# Designing a minibinder against a Methanohalobium methyltransferase

The target is a type 11 methyltransferase from Methanohalobium, possibly a single domain of the protein. The binding site consists mainly of helical segments near its N-terminus, bordered by loops.

Target sequence: MCPEVCPWWLYFVLDNRIRKSIHKPEQILDNYVKPGQTVMDFGCGPGTYTIDMAQMVGRNGKVIAVDFQEKMLEILEKKCKKEGLESRVKIHQNNPESIGVSEKVDFVLAFYVIHELPAIDNFFAELKTIVKPEGRLLVVEPEVHVRKHFFDSIVKSSGNHGFVPQSRINIRFSRAVLFKNVTNKSTTPP

Starting minibinder, 66 residues: MKLLILRLYLKNKEGNEAVLQVIIPSDPNEPHPVTKEDLEETAEAIKEDLEEYGIEYEIEVIELPQ

The predicted pose of the binder on its target:
């Protein structure tokens, strides 16, 4: 890369534009993101999928877009203003070690982000408190960077926190699993 | 299988130049192949980004038969 032609974040924005042509949002999200839902885009970057999720949930739905990089969230905010989606997208800057969201969500997308986390077990532990019972989580990781053994450890970590794998999802150049948040209840009749 | 090429010629205000190129294999027999039209849409979005940040550009979308 020629470092002096564009800022680093603009090269990242361009890369995400190209990635979206390969990983089309309708092919990834149509089965999971429904009108009226509250959904999370974890590791949202410059909003690669955030705008599409906001369109899919509709005016009665909500997207919580989470990233630790302030510059990415600035870019996303500008996109939301351009698209008239400000009231539908809640932008949340997190610390790398936490999610920091208290709202309950129906669905979480974690696209190419889990491998970057400092404490994957802590992430799933916190996510358990955020995802609604029977809510779903789609994890997608780059297969070149995230080898099968590492991906299997991510799946194991999610399972230890009650995220039961439902299916492997076929996404080009990626390893992807859909999970369901399973909550067991013990009740004693009154 | 076809090869699709997205090539960007970029120039900033200081006159620095770069050429960026991405080559994407496209197999019409696979599910959801990338098309030339997909890359043309991507190119339009990229133009908007570059214009917003003051980067001069030329963008080519090329389809090579295999």
């Amino acid at each position: 890369m020629c470092p002096e032609v564009c800022p680093w974040w603009l090269y990242f924005v361009l890369d995400n534009r190209i990635r979206k042509s390969i990983h089309k949002p309708e092919q990834i999200l149509d089965n999971y993101v429904k009108p009226g839902q509250t959904v999370m885009d974890f590791g949202c970057g410059p909003g690669t999928y955030t705008i599409d999720m906001a369109q899919m949930v509709g005016r009665n739905g909500k997207v919580i877009a989470v990233d630790f990089q302030e510059k990415m969230l600035e870019i996303l905010e500008k996109k939301c203003k351009k698209e008239g989606l400000e009231s539908r997208v809640k932008i949340h800057q997190n610390n790398p070690e936490s999610i920091g969201v208290s709202e309950k969500v129906d669905f979480v997308l974690a696209f190419y982000v889990i491998h970057e986390l400092p404490a994957i077990d802590n992430f799933f532990a916190e996510l358990k408190t955020i995802v609604k019972p029977e809510g779903r989580l789609l994890v997608v990781e780059p297969e070149v960077h995230v080898r099968k053994h590492f991906f299997d450890s991510i799946v194991k970590s999610s399972g230890n926190h009650g995220f039961v794998p439902q299916s492997r999802i076929n996404i080009r150049f990626s390893r992807a699993v859909l999970f369901k948040n399973v909550t067991n209840k013990s009740t004693t009749p009154p | 299988m076809k090869l699709l090429i997205l090539r960007l010629y970029l120039k900033n205000k200081e006159g620095n130049e770069a050429v960026l190129q991405v080559i994407i294999p496209s197999d019409p027999n696979e599910p959801h192949p990338v098309t030339k039209e997909d890359l043309e849409e991507t190119a339009e979005a990229i133009k908007e980004d570059l214009e917003e940040y003051g980067i001069e550009y030329e963008i080519e979308v090329i389809e090579l038969p295999q």

The starting binder sets two strands and a helix against a hydrophobic stretch that includes target Leu10, Leu14, Ile18 and Ile22, with the positively charged Arg17 and Lys24 alongside. All structures and outcomes described here come from computation, and none has been checked by experiment.

Each step mutates the parent sequence, meaning the best binder so far, and a variant replaces the parent sequence only if it improves on it.

## Step 1: Positions 12, 24 and 32

With isoleucine in place of Asn12, tyrosine in place of Ile24 and valine in place of His32, predicted affinity is far lower. In the parent sequence, Asn12 hydrogen-bonds to the backbone of target Glu4, Ile24 rests against target Ile22, and His32 hydrogen-bonds to target Gln27. Isoleucine and valine side chains cannot form such bonds, but the variant cannot be placed reliably on the target, so the cause stays open.

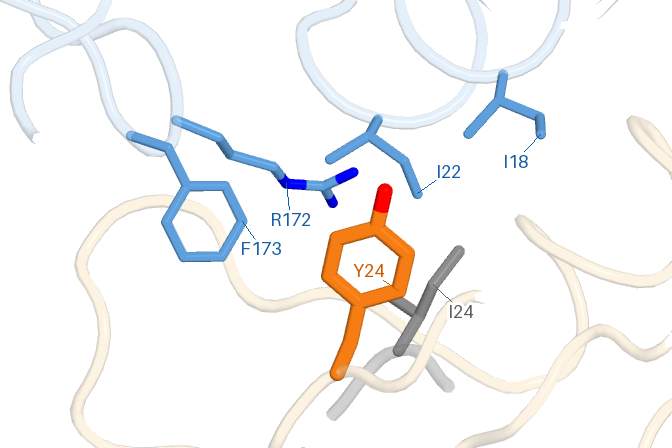
Tyrosine (orange) in place of Ile24 (gray), with target Ile18, Ile22, Arg172 and Phe173 in blue. In every panel, a dashed line is a polar contact in that particular model; the description keeps to bonds found in a majority of the models.

## Step 2: Positions 10, 22 and 38

Lysine in place of Leu10, glutamine in place of Val22 and phenylalanine in place of Asp38 make predicted binding much weaker. No dependable complex emerges. Plausible costs are the removal of Asp38's salt bridge to target Lys24 and the arrival of polar groups near target Val5 and Ile18.

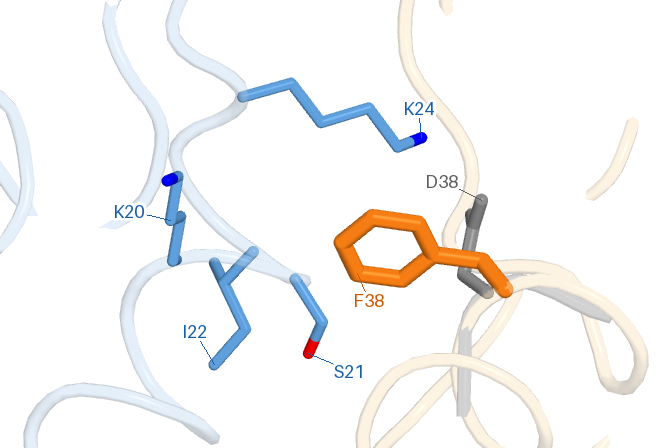
Phenylalanine in place of Asp38, overlaid on the parent pose, with target Lys20, Ser21, Ile22 and Lys24.

## Step 3: Position 32

Predicted affinity is higher with tyrosine in place of His32. This loop residue gives up its hydrogen bond to target Gln27 but now lies against both Glu26 and Gln27, suggesting that broader coverage by the ring outweighs the bond. Elsewhere, binder Asn16 gains contact with target Pro3. The variant becomes the parent sequence.

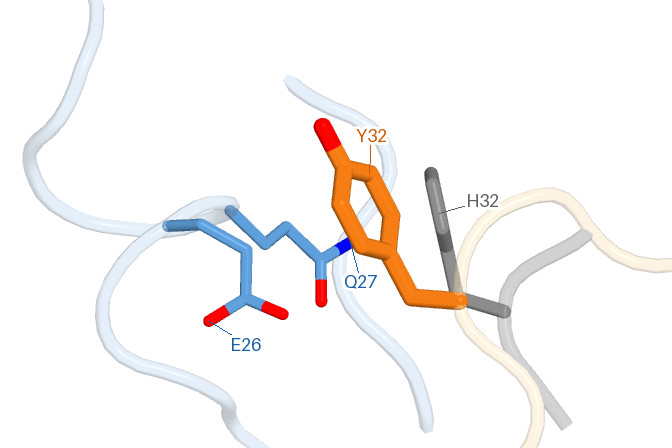
Tyrosine in place of His32, with target Glu26 and Gln27.

## Step 4: Position 53

Methionine in place of Tyr53 weakens predicted binding. It keeps tyrosine's contacts with target Trp9 and Leu10 and adds Pro7, while among other shifts binder Leu50 leaves target Leu14. A flat aromatic ring may suit this patch better than a flexible chain.

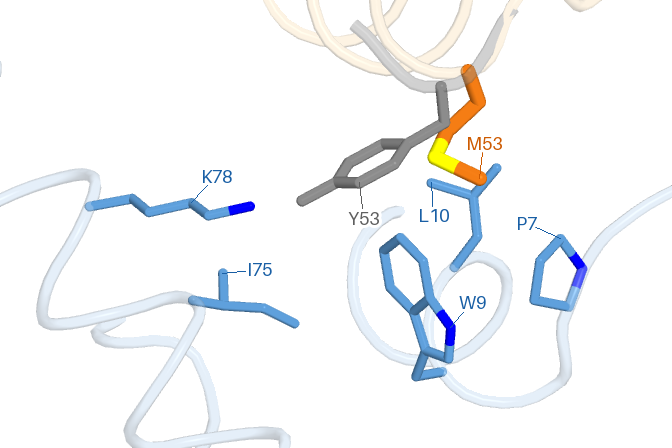
Methionine in place of Tyr53, with target Pro7, Trp9, Leu10, Ile75 and Lys78.

## Step 5: Position 16

Aspartate in place of Asn16 leaves predicted affinity about the same, and the parent sequence stands. The new residue loses target Pro3 and only grazes Glu4 and Val5, so the Pro3 contact appears to matter little.

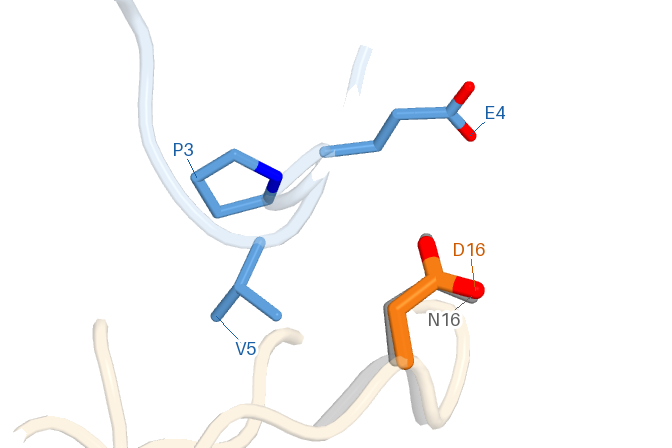
Aspartate in place of Asn16, with target Pro3, Glu4 and Val5.

## Step 6: Positions 6, 34 and 46

This step combines glutamate in place of Leu6, asparagine in place of Val34 and leucine in place of Ile46, and predicted binding is far weaker. Originally, Leu6 meets target Ile18, Val34 meets target Ile22, and Ile46 spans target Leu14, Arg17 and Ile18. Burying charged or polar groups against the two target isoleucines is probably costly, although the variant's position is too uncertain to confirm this.

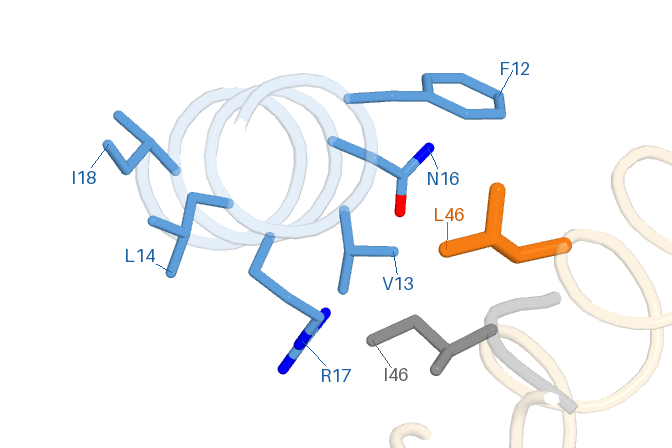
Leucine in place of Ile46, with target Phe12, Val13, Leu14, Asn16, Arg17 and Ile18.

## Step 7: Positions 8, 22 and 53

Alanine in place of Leu8, serine in place of Val22 and methionine in place of Tyr53 give much lower predicted affinity. Position 8 loses its faint contact with target Leu14, while Ser22 still touches target Ile18. Position 53 moves from target Trp9 and Leu10 to Ile75, suggesting that the binder has shifted. Methionine alone is already unfavorable, and the smaller strand residues may add to the loss.

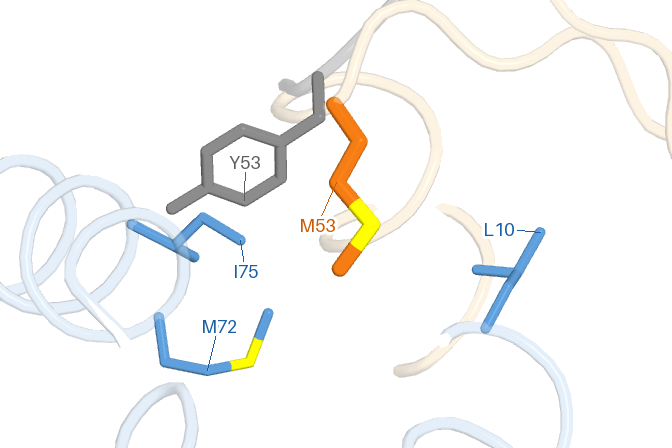
Methionine in place of Tyr53, with the parent binder overlaid on the new pose near target Leu10, Met72 and Ile75.

## Step 8: Positions 17, 18 and 34

With aspartate in place of Glu17, isoleucine in place of Ala18 and isoleucine in place of Val34, predicted binding is much weaker. In the parent sequence, Ala18 sits against target Val5, which Glu17 only brushes, and Val34 sits against target Ile22. Extra bulk could crowd these contacts, but there is no trustworthy arrangement of the variant to inspect.

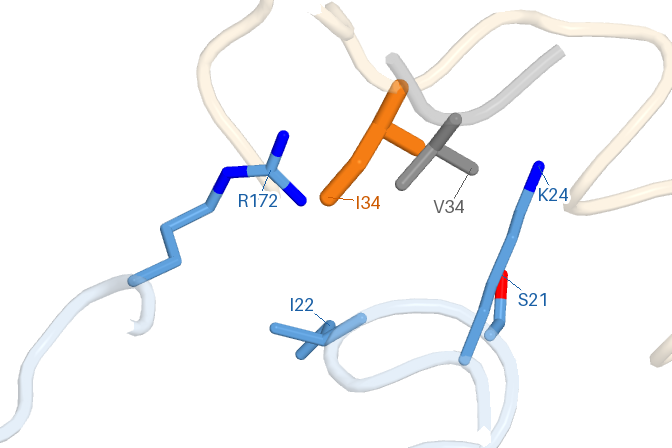
Isoleucine in place of Val34, with target Ser21, Ile22, Lys24 and Arg172.

## Step 9: Position 24

Phenylalanine in place of Ile24 lowers predicted affinity. The ring keeps target Ile22 and also reaches Ile18, and binder Thr42 gains a hydrogen bond to target Ser21. These gains do not explain the loss, and they show that more contact need not mean a better design.

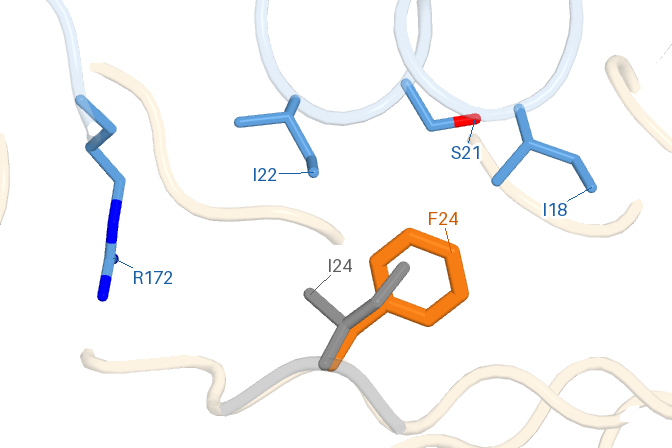
Phenylalanine in place of Ile24, with target Ile18, Ser21, Ile22 and Arg172.

## Step 10: Positions 16, 20 and 32

Serine in place of Asn16, phenylalanine in place of Leu20 and valine in place of Tyr32 sharply weaken predicted binding. Position 16 loses target Pro3, position 20 trades target Tyr11 for Met1 and Ile18, and position 32 trades target Glu26 for Lys24. Removing the favorable tyrosine probably contributes, though its share cannot be separated.

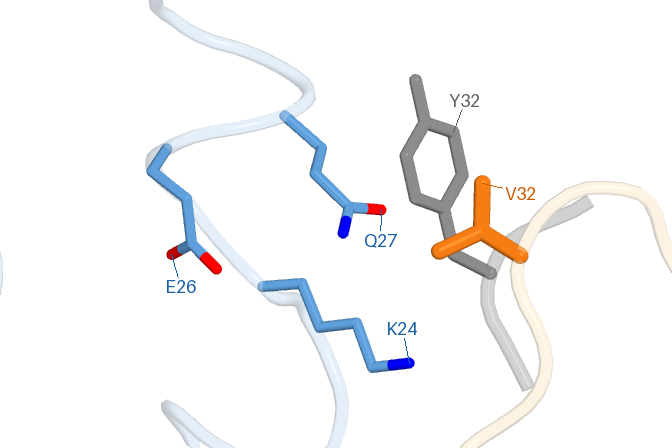
Valine in place of Tyr32, with target Lys24, Glu26 and Gln27.

## Step 11: Position 45

With valine in place of Ala45, predicted affinity is essentially unchanged. Either side chain leans on target Arg17, and the added methyl groups find no new partner. Alanine stays.

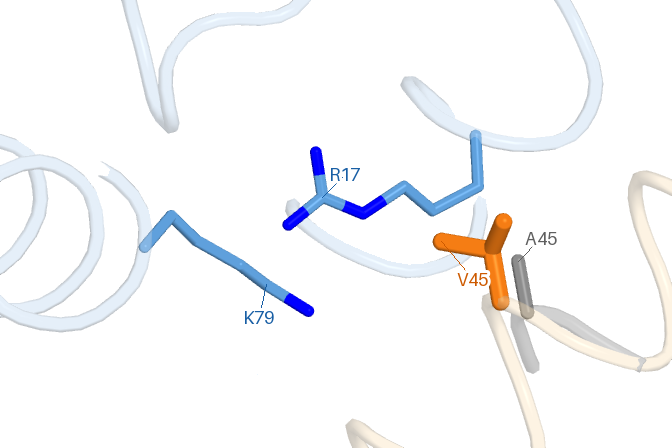
Valine in place of Ala45, with target Arg17 and Lys79.

## Step 12: Positions 17, 25 and 38

Phenylalanine in place of Glu17, leucine in place of Pro25 and isoleucine in place of Asp38 leave predicted affinity far lower. Position 17 remains peripheral, while Ile38 touches target Ser21 and cannot bridge to Lys24. Backbone hydrogen bonds from binder position 25 to target Arg172 and from binder Pro33 to target Lys24 also disappear. These losses seem to outweigh a new salt bridge between binder Glu30 and target Arg172.

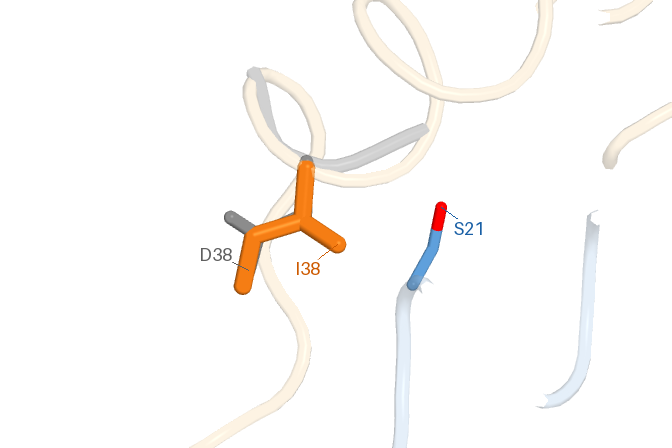
Isoleucine in place of Asp38, with the parent binder overlaid on the new pose near target Ser21.

## Step 13: Position 10

Valine in place of binder Leu10 gives weaker predicted binding. Leucine lightly touches target Val5, Cys6, Tyr11 and Leu14, whereas valine settles against Val5 alone. The longer side chain may fill the space between them better.

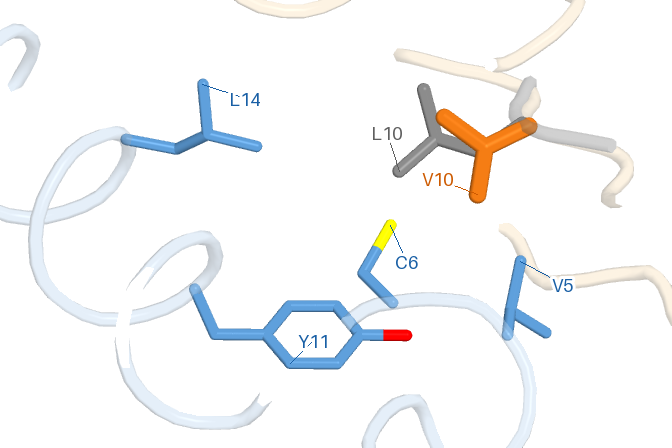
Valine in place of Leu10, with target Val5, Cys6, Tyr11 and Leu14.

## Step 14: Position 8

Isoleucine in place of Leu8 makes little difference to predicted binding and is not kept. A glancing contact with target Leu14 gives way to an equally faint one with Ile18.

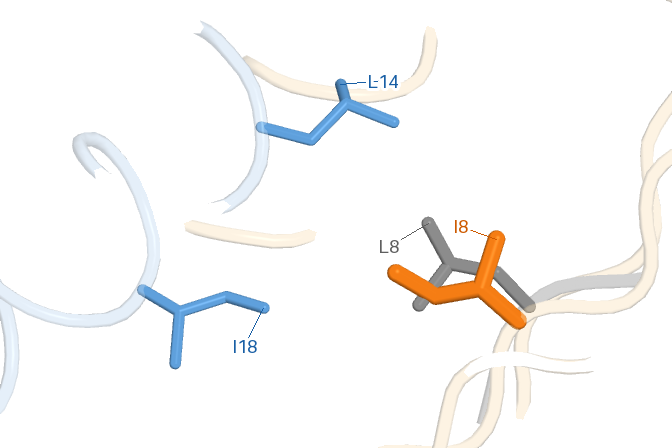
Isoleucine in place of Leu8, with target Leu14 and Ile18.

## Step 15: Positions 42, 45 and 52

The binder helix takes tryptophan in place of Thr42, tryptophan in place of Ala45 and tyrosine in place of Glu52, and predicted affinity is much lower. Both small residues originally lie against target Arg17, and Glu52 forms salt bridges with target Lys78 and Lys82. Crowding and lost charge pairing are plausible causes, but the variant has no well-defined placement.

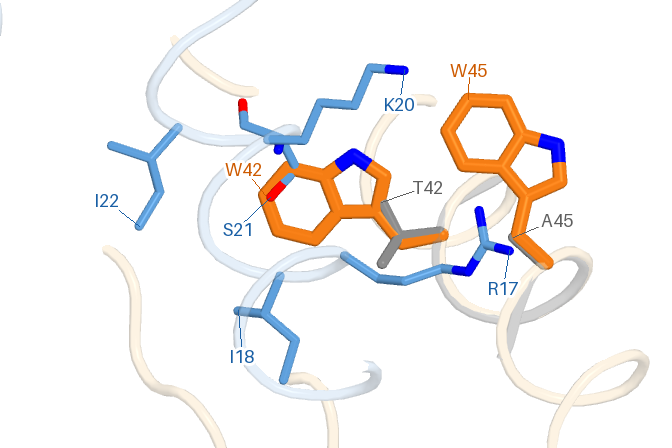
Tryptophans in place of Thr42 and Ala45, overlaid on the parent pose, with target Arg17, Ile18, Lys20, Ser21 and Ile22.

## Step 16: Position 16

Tyrosine in place of Asn16 makes predicted binding far weaker. The ring finds no stable partner, binder Asn12 loses its hold on target Glu4 and Val5, and binder Leu6 leaves target Ile18. Since aspartate is tolerated here, the larger side chain may be disturbing how the strands sit.

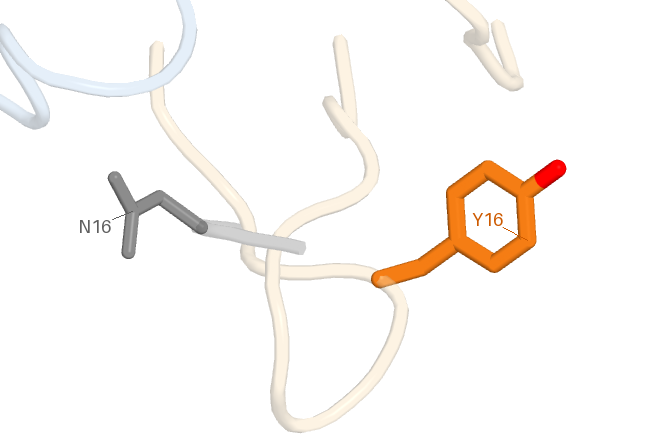
Tyrosine in place of Asn16, with the parent binder overlaid on the new pose and no target residue near enough to draw.

## Step 17: Position 49

With glutamate in place of Asp49, predicted affinity is lower. The salt bridge to target Arg17 survives, and the longer chain also lies along the arginine. The contacts offer no clear explanation, although the shorter acid may form the bridge with less loss of flexibility.

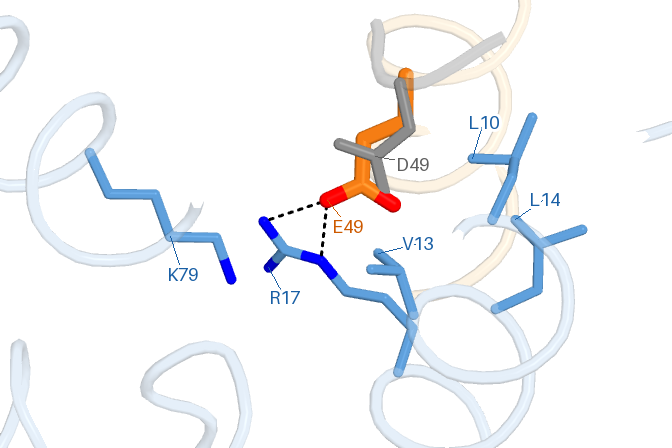
Glutamate in place of Asp49, with target Leu10, Val13, Leu14, Arg17 and Lys79.

## Step 18: Positions 8, 22 and 39

Glutamine in place of Leu8, threonine in place of Val22 and tryptophan in place of Leu39 make predicted binding stronger. Gln8 remains marginal, and Thr22 keeps valine's contact with target Ile18. Where Leu39 hardly reaches target Ser21, Trp39 hydrogen-bonds to it and presses against target Ile18. Binder Glu30 also gains a salt bridge to target Arg172.

Tryptophan's broad ring and NH donor suit a spot where an isoleucine adjoins a serine, but no variant isolates its contribution. All three mutations are carried forward.

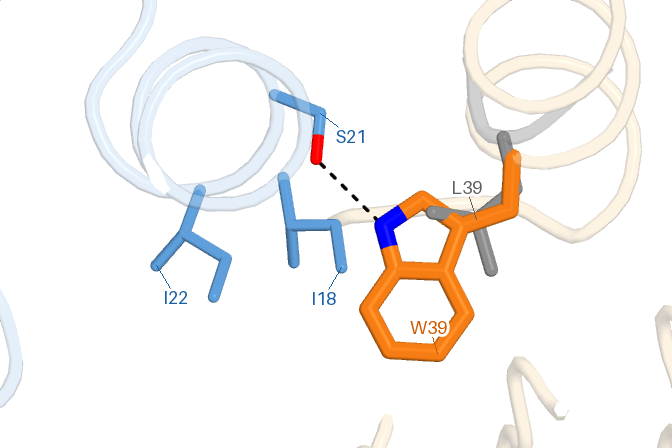
Tryptophan in place of Leu39, with target Ile18, Ser21 and Ile22.

## The resulting design

The best design comes from step 18 and differs from the start by Gln8, Thr22, Tyr32 and Trp39. Its predicted affinity is far higher than that of the starting binder, and its interface is modelled with confidence.

Final sequence: MKLLILRQYLKNKEGNEAVLQTIIPSDPNEPYPVTKEDWEETAEAIKEDLEEYGIEYEIEVIELPQ

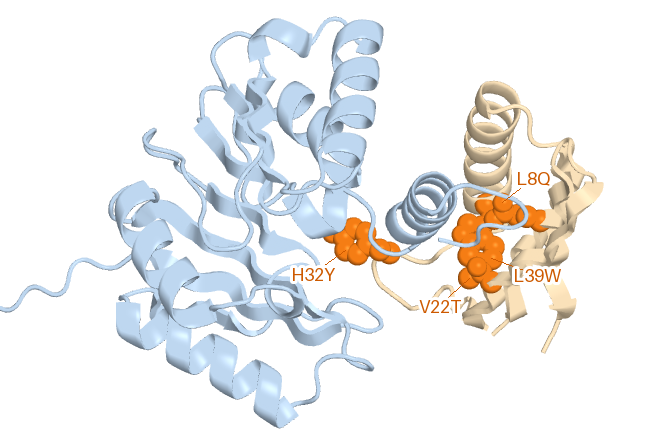
The final complex, with the target in pale blue, the binder in pale orange and the mutated side chains as orange spheres.

## What this target wants from a binder

The predictions favor a largely aliphatic center, with binder Leu6, Ile24, Val34, Ile46 and Leu50 covering target Leu14, Ile18 and Ile22. Aromatic side chains suit particular spots around it: Tyr53 against target Trp9 and Leu10, Tyr32 against target Glu26 and Gln27, and, in combination with Gln8 and Thr22, Trp39 against target Ile18 and Ser21.

The favored designs also pair acids with the target's positive charges: Asp49 with Arg17, Asp38 with Lys24 and, in the best design, Glu30 with Arg172. They retain hydrogen bonds from binder Asn12 to the target's N-terminal loop and from the backbone of binder Pro25 to target Arg172.

Single mutations argue against tyrosine at binder position 16, phenylalanine at 24, valine at 10, glutamate at 49 and methionine at 53. Less certainly, because the mutations come in groups, the predictions favor keeping positions 6 and 34 nonpolar, position 38 acidic, and positions 18, 42 and 45 free of bulky side chains.